Review of an antibody Fv designed against the acetolactate synthase small subunit

The target was the small subunit of acetolactate synthase from Permianibacter, or possibly one domain of it. The enzyme helps make branched-chain amino acids.

Target sequence: MESVMFLTVRNNEGALERLLRVTRHRGFAVQSLQVQNSRSQDIYDVTLRLTGERATENLSRQLGKLVDVMSVNAVAEPMLLRSAV

Starting Fv: VH: EVQLVESGGDLVKPGGSLKLSCAASGFTSSNSNLSWVRQTPDKRLEWVATIYTKSDVIYYPDTVKGRFTISRDNAKNTLYLQMSSLKSEDTAMYYCTRSEYENGYWRNRFDYWGQGTSVTVSS VL: NIMMTQSPSSLAVSAGEKVTMNCKSSQSNQFAEFAAYFLAWYQQKPGQSPKLLIYWASIRASGVPDRFTGSGSGTDFTLTISSVQTEDLAVYYCHQNFFFHQSTFGGGTKLEIK

Structure prediction before any mutation:
């Protein structure tokens, strides 16, 4: 299952490392990470492409709890809606 | 049933101030991203401000940054927009909207809109 | 920021006719493959506030008749009404955001019924 997340992240020291650590700990493989300065040098727009066997809602919630992460916007919705539950 | 009801729109002079309110019902507003979107007389829609759940994360476009302040009172289930240094370009119908948010997901859409409150800035 | 261009700005048709309107994003190629997931259409009838019509470019919101069809990908998106009804008189807006601070609406397409 492939997903993408768009995150707004404060440029605190170690912020990207913490984001990646949580992502890997939750069982997702990182396919790509793209980081751009958005509005100021203190804030980054982050695009994170992932693969994993789990639904992404729990990961989105955990990433949103990080002090560095201001917002999370996930794309895997159509694949989740197609699952028979 | 989800409802958003705006109030506080008025006629004000350039340089003036005004505070808009949005009463939310049918959901817990602290669990949703809430936004203000305005519609100018030429019918264009312009996003004005967003406040996120569970944090002090707030966004503004450059056109209003430093002049407008979004806030909410969770005990009253109410969203506010404090406007200052008003310009004629701020003349619009101001809508309160909800960005759908469930279980850590952002749906990237405005799923409910209030009926709007009219602000006219005129000398 | 993303700029959204809608065309035509207005059109008038008879009830029962098929209508197609377009929305084009200035989004660069870097995110074009995901653009559909962040595109929505809104309907605003005279005297009313906007109402969510279509999200993820093609999924109808609850209660939206199946005569409304959204399609497109990359930078080009289309809203189609297969058989226009008199109650479809409205302005239709497209909207896109990848990050919340980049929320952008198109200029709208006004649909009139002859």
């Amino acid at each position: 299952m492939e997903s993408v997340m768009f995150l707004t992240v404060r440029n605190n020291e170690g912020a990207l490392e913490r984001l990646l650590r949580v992502t890997r700990h939750r069982g997702f493989a990182v396919q790509s990470l793209q980081v751009q300065n958005s509005r100021s040098q203190d804030i980054y727009d982050v695009t994170l492409r992932l693969t994993g066997e789990r639904a992404t809602e729990n990961l989105s919630r955990q990433l949103g709890k990080l002090v560095d992460v201001m917002s999370v916007n996930a794309v895997a919705e159509p694949m989740l809606l197609r699952s028979a539950v | 049933e989800v409802q958003l009801v705006e109030s506080g729109g008025d006629l004000v002079k350039p340089g003036g101030s005004l505070k808009l309110s949005c009463a939310a019902s049918g959901f817990t507003s602290s669990n949703s991203n809430l936004s203000w979107v305005r519609q100018t007389p030429d019918k264009r829609l312009e996003w004005v401000a967003t406040i996120y759940t569970k944090s002090d994360v707030i966004y503004y476009p450059d056109t209003v940054k430093g002049r407008f302040t979004i806030s909410r009172d969770n005990a009253k289930n109410t969203l506010y927009l404090q406007m200052s240094s008003l310009k004629s370009e701020d003349t619009a119908m101001y809508y309160c909207t909800r960005s759908e948010y469930e279980n850590g997901y952002w749906r990237n859409r405005f799923d409910y809109w209030g009926q709007g409150t009219s602000v006219t800035v005129s000398s | 920021n993303i700029m959204m261009t809608q065309s035509p700005s207005s059109l008038a048709v008879s009830a029962g006719e098929k209508v197609t309107m377009n929305c084009k994003s200035s989004q660069s190629n870097q995110f074009a493959e995901f653009a559909a997931y962040f595109l929505a259409w809104y309907q605003q009838k005279p005297g009313q506030s906007p109402k969510l019509l279509i999200y993820w470019a093609s999924i109808r919101a609850s209660g939206v008749p199946d005569r409304f069809t959204g399609s497109g990908s990359g930078t080009d998106f289309t809203l189609t009404i297969s058989s226009v009804q008199t109650e479809d008189l409205a302005v239709y807006y497209c909207h896109q955001n990848f990050f919340f601070h980049q929320s952008t609406f198109g200029g709208g397409t006004k649909l009139e019924i002859k």

The site lay mainly on the target's β-strands, where hydrophobic V4, F6, M70 and V75 sat among polar residues such as D45, R49 and N73. At the start, VL aromatics gathered around F6 and V75, while VH CDR-H2 covered M70 and S71 and CDR-H3 ran along V72 to A74.

Nothing here was measured: the structures were predicted, and each outcome was inferred from a computed rating of the interface. Each step was compared with the template, the best design up to that point. Binder residues carry VH or VL and are numbered sequentially along each chain; all other residues are the target's.

Step 1. VH Y52Q replaced a CDR-H2 tyrosine that rested against S71. The substitution was predicted to be neutral, and the template was kept. The glutamine only grazed M70 and S71, suggesting that the ring's contact contributed little.

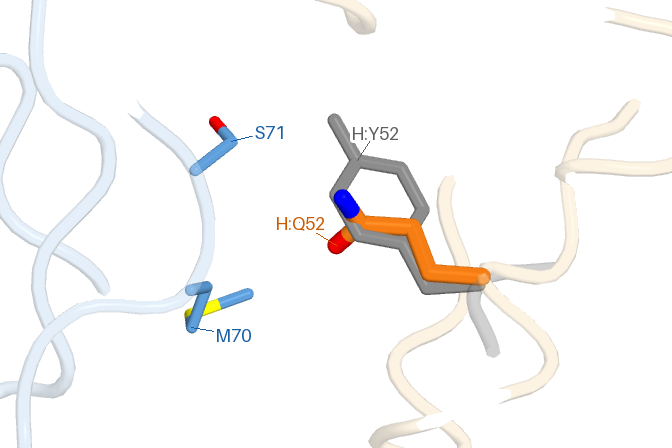
VH Y52Q near M70 and S71, with the old binder laid onto the new pose, the old side chain gray, the new one orange and target residues blue. Throughout, dashed lines are the polar contacts of just the one model drawn; some don't hold up in repeat predictions, and the text doesn't count them.

Step 2. VL Q30T + W56Y changed a glutamine hydrogen-bonded to Q34 and Q36, and a tryptophan lying against E77. The pair scored level with the template and was not retained. The shorter threonine scarcely reached Q34, and the tyrosine settled on L80. Either the old contacts mattered little or the changes offset each other.

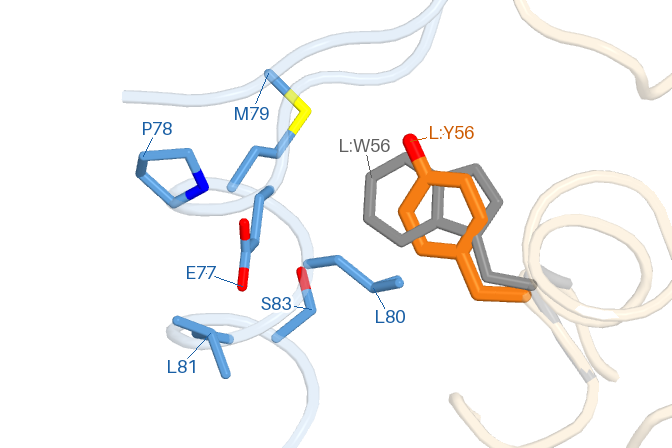
VL W56Y beside the target stretch from E77 to L81.

Step 3. VH N103Y + VL Y37L altered an asparagine that brushed E57 and a tyrosine packed against V75. The predicted effect was negligible, so the template stood. The new tyrosine only skimmed E57 and R61, and VH Y59 gained a hydrogen bond to S71. The leucine still covered V75, a hydrophobic contact that apparently did not need a ring.

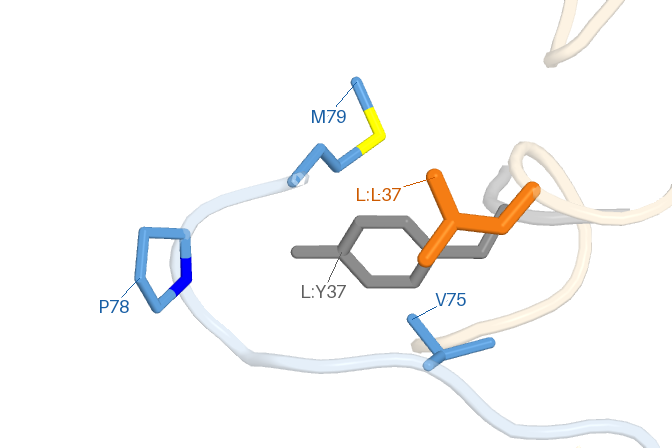
VL Y37L with V75, P78 and M79.

Step 4. VH Y52L returned to the tyrosine resting on S71. The modelled interaction got stronger, and this variant became the template. Leucine packed against the same residue, so the contacts did not explain the gain. A compact, nonpolar side chain may have fitted here better than either the bulky tyrosine or the polar glutamine.

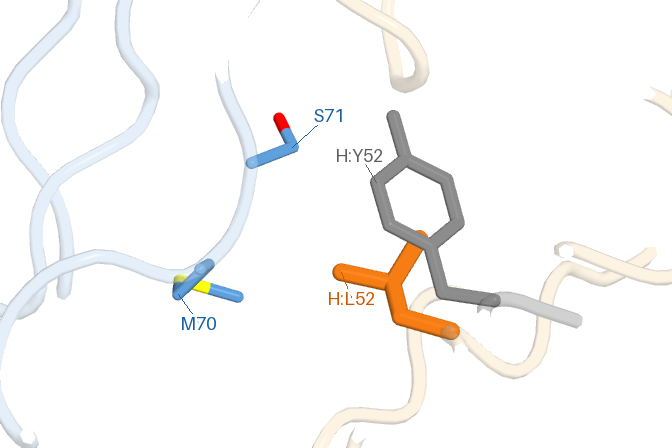
VH Y52L next to M70 and S71.

Step 5. VL W56D put an acid in place of the CDR-L2 tryptophan, which in this template lay against M79. It was predicted to be neutral and was not carried forward. Aspartate made little contact with M79; elsewhere, VH Y105 gained packing on A76 and VH W106 lost it on N73. Together with step 2, this suggested that the large ring was dispensable.

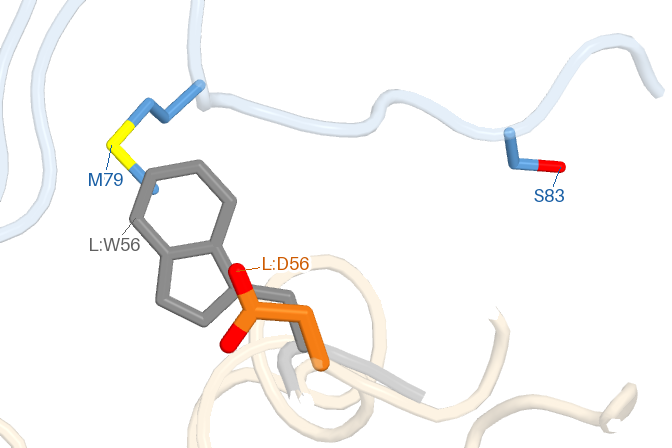
VL W56D with M79 and S83.

Step 6. VH K54R exchanged a lysine that hydrogen-bonded to the backbone of G64, L66 and V69. The modelled interaction was about as strong as before, and lysine stayed. Arginine kept only the bond to V69 and brought its positive charge close to R10. VH Y105 again picked up A76, which may have compensated.

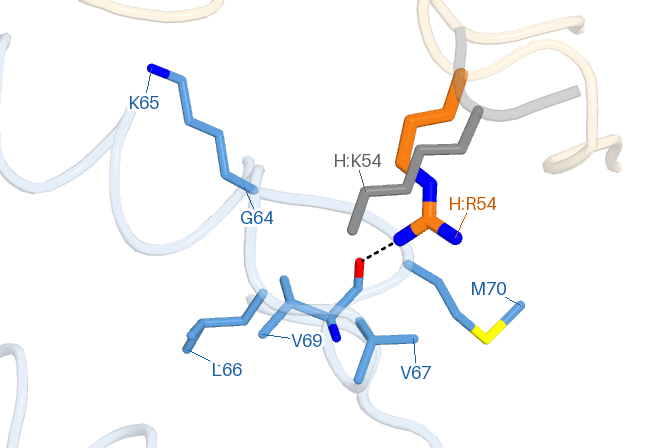
VH K54R beside G64, L66, V69 and M70.

Step 7. VH G104N + VL F34L replaced a CDR-H3 glycine lightly touching E57, S60 and R61, and a phenylalanine packed on V4 and R49. The predicted effect was negative, and both were dropped. The asparagine brushed S60, R61, G64, V72 and A74 without a firm contact, while the leucine kept V4 and traded R49 for F6. The loop may have needed glycine's small size or flexibility, but the loss of the aromatic ring could also have been responsible.

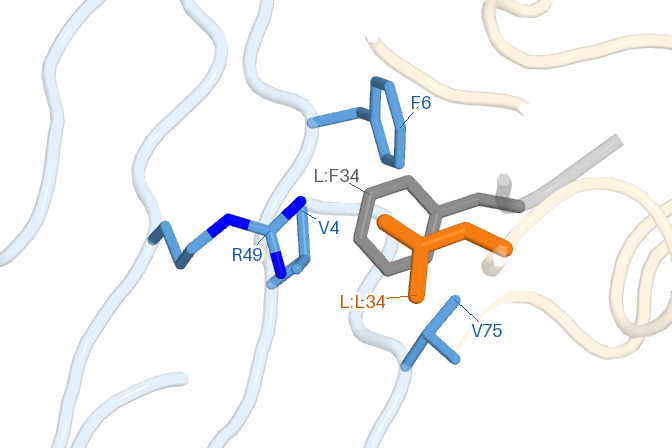
VL F34L among V4, F6, R49 and V75.

Step 8. VL Y37P + I59T changed the tyrosine on V75 and an isoleucine with no persistent target contact. The variant scored alongside the template, which remained in place. Proline packed on V75 and M79, and the threonine made no lasting contact either. VH K54 lost its bond to the L66 backbone, and VH W106 its packing on N73. As in step 3, a smaller nonpolar residue seemed sufficient over V75.

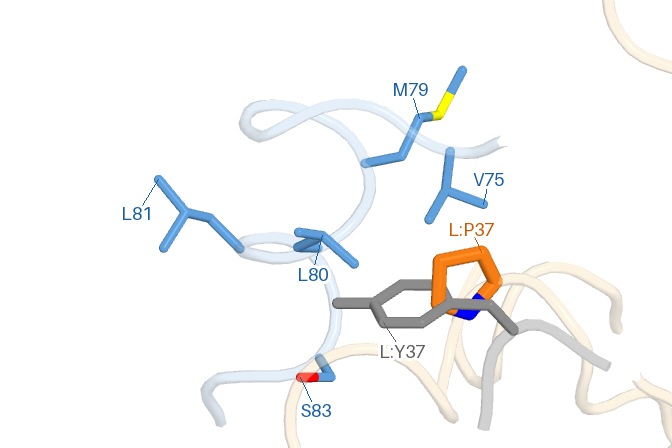
VL Y37P with V75, M79 and L80.

Step 9. VL E33Q + N97D altered a glutamate salt-bridged to R49 and an asparagine that just reached N73. The pair was predicted to be beneficial, and both entered the template. The salt bridge gave way to a faint contact, the aspartate remained at the margin of N73, and VL F100 began to pack on N73. That packing may have helped, although neither substitution could be credited separately. The salt bridge was evidently not required in the model.

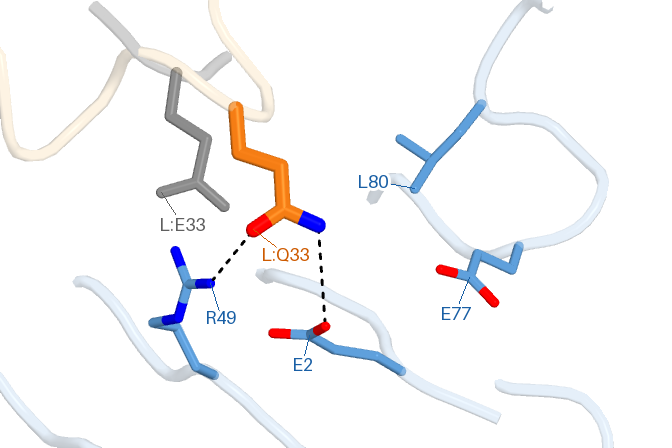
VL E33Q with E2, R49, E77 and L80.

Step 10. VH G104L + VL Q33M replaced the glycine grazing E57 and S60 and the glutamine grazing R49. The variant scored far below the template and was discarded. It could not be placed reliably on the target, so no new contacts could be read. Both variants that gave VH G104 a side chain had now lost ground, hinting at a need for glycine, though each carried a second substitution.

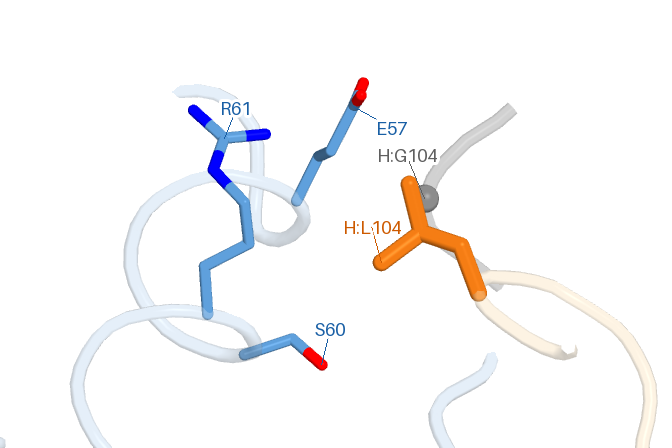
VH G104L near E57, S60 and R61, with the variant laid onto the template's pose.

Step 11. VL F34Y added a hydroxyl to the ring packed on V4 and R49. No appreciable effect was predicted, and phenylalanine was kept. The tyrosine lay on V4 and F6, while VL F98 lost a backbone hydrogen bond to N73. Leucine had made the same switch from R49 to F6 in step 7, so that switch alone probably did not cause the earlier decline.

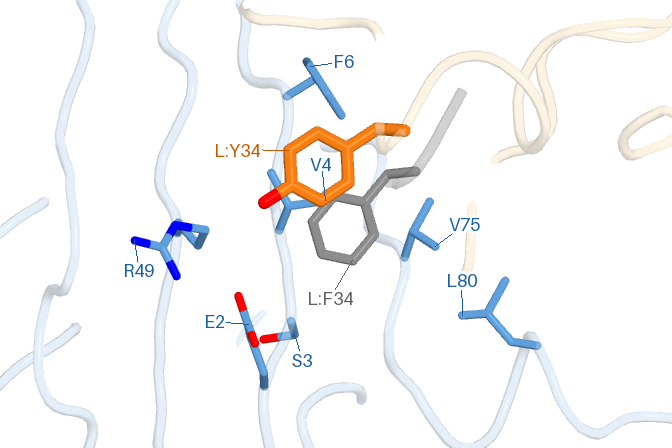
VL F34Y with V4, F6 and R49.

Step 12. VH Y105S + VL Q102L changed a tyrosine that hydrogen-bonded to T56 and covered A74, V75 and A76, and a glutamine hydrogen-bonded to D45. The modelled interaction became much stronger, and the variant took over as the template. The Fv shifted on the target. The serine packed on N73 and bonded to the A74 backbone, whereas the leucine hardly met R39. VH L52 gained packing on T8, VH V57 on I43 and VH Y59 on R39. In exchange, VH Y59 gave up its contacts with T8 and M70, and VL F31 left F6. The smaller residue may have let CDR-H3 settle against the strand, but the two substitutions were never separated.

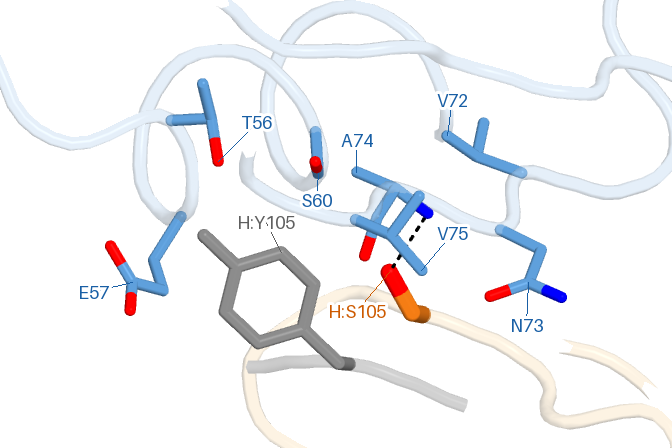
VH Y105S with T56, N73, A74 and V75.

Step 13. VH N103G removed a side chain that now packed against E57. This was predicted to be strongly deleterious, and the asparagine stayed. Glycine barely reached S60, VH S105 lost its bond to the A74 backbone, and VH Y59 came away from R39 and S40. Losing the side chain, or gaining flexibility, probably unsettled CDR-H3. Tyrosine had been tolerated in step 3, albeit in a pair and before the shift, so asparagine itself may not have been essential.

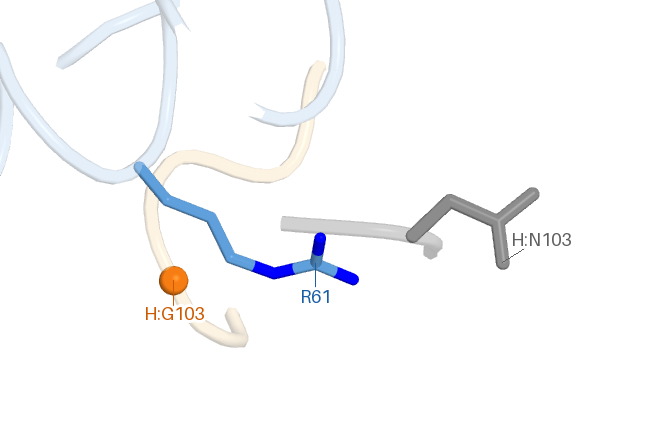
VH N103G with R61, the old binder laid onto the new pose.

Step 14. VH R107Y replaced an arginine hydrogen-bonded to N73 and the A74 backbone. The predicted effect was large and negative, leaving the template unchanged. Tyrosine touched both residues only lightly, and a new bond from VH N33 to S71 and packing of VH S105 on A74 did not make up the difference. Arginine's long, flexible side chain probably delivered hydrogen-bond donors where a rigid ring could not.

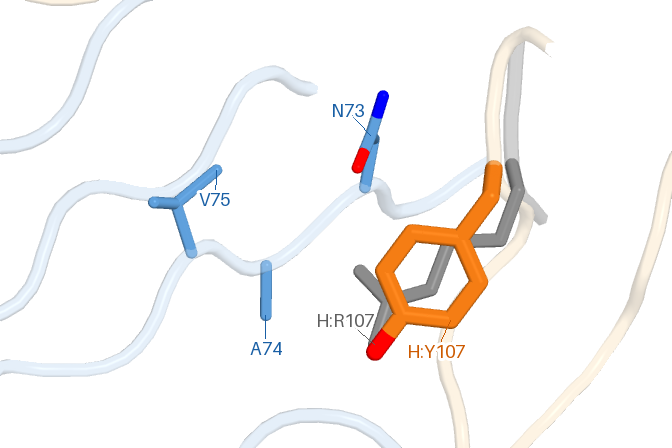
VH R107Y with N73, A74 and V75.

Step 15. VH V57P + N103G changed the valine packed on I43 and M70, along with the asparagine on E57. The pair scored well below the template, a large drop, and was set aside. The pose moved, proline retained only M70, and glycine had no stable contact. VH L52 left T8, and VH Y59 left R39 and S40. Since VH N103G had caused a large decline by itself, the proline's effect remained unknown.

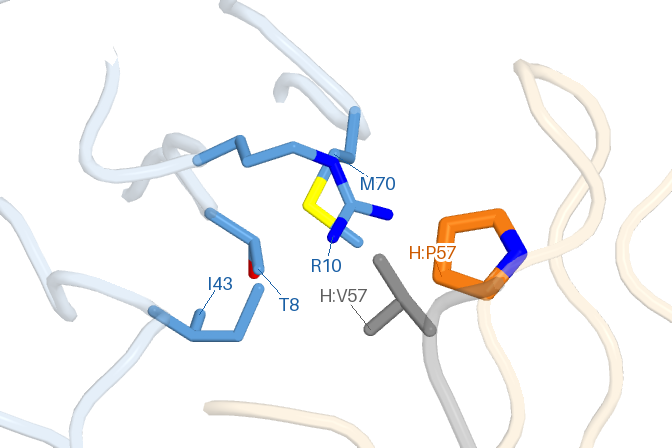
VH V57P with T8, R10, I43 and M70.

The best design was the one from step 12, carrying VH Y52L + Y105S and VL E33Q + N97D + Q102L. It scored far above the starting Fv, and its interface was predicted with confidence.

Final Fv: VH: EVQLVESGGDLVKPGGSLKLSCAASGFTSSNSNLSWVRQTPDKRLEWVATILTKSDVIYYPDTVKGRFTISRDNAKNTLYLQMSSLKSEDTAMYYCTRSEYENGSWRNRFDYWGQGTSVTVSS VL: NIMMTQSPSSLAVSAGEKVTMNCKSSQSNQFAQFAAYFLAWYQQKPGQSPKLLIYWASIRASGVPDRFTGSGSGTDFTLTISSVQTEDLAVYYCHQDFFFHLSTFGGGTKLEIK

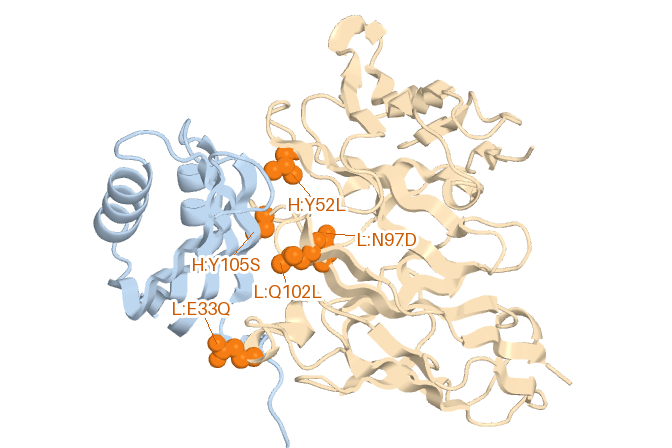
The whole final complex, with the target pale blue, the binder pale orange and side chains that differ from the start as orange spheres.

The predictions favored a CDR-H3 held against the S71 to A74 strand by hydrogen bonds. VH R107 bonded to N73 and the A74 backbone, VH S105 to the A74 backbone, VH N108 to N73, and the VH W106 backbone to that of V72. Of these, only the arginine was tested singly. CDR-H2 added aliphatic packing, with VH L52 on T8 and VH V57 on I43 and M70, while VH K54 bonded to the L66 and V69 backbone.

Aromatic VL F34, F38 and F99 covered the hydrophobic patch at F6. The region from S38 to D45 took polar partners: VH Y59 and VL H101 bonded to S38, the latter also to D45, and VH D62 formed a salt bridge with R39. Most of these roles were seen in the model without being tested. VL positions 30, 37 and 56 appeared permissive, at least before the pose shifted, and R49 did not need an acid at VL 33.

Overall, the predictions favored leucine at VH 52, serine at VH 105 together with leucine at VL 102, glutamine at VL 33 together with aspartate at VL 97, and arginine at VH 107. They argued against glycine at VH 103, tyrosine at VH 107 and, less certainly, adding a side chain at VH 104.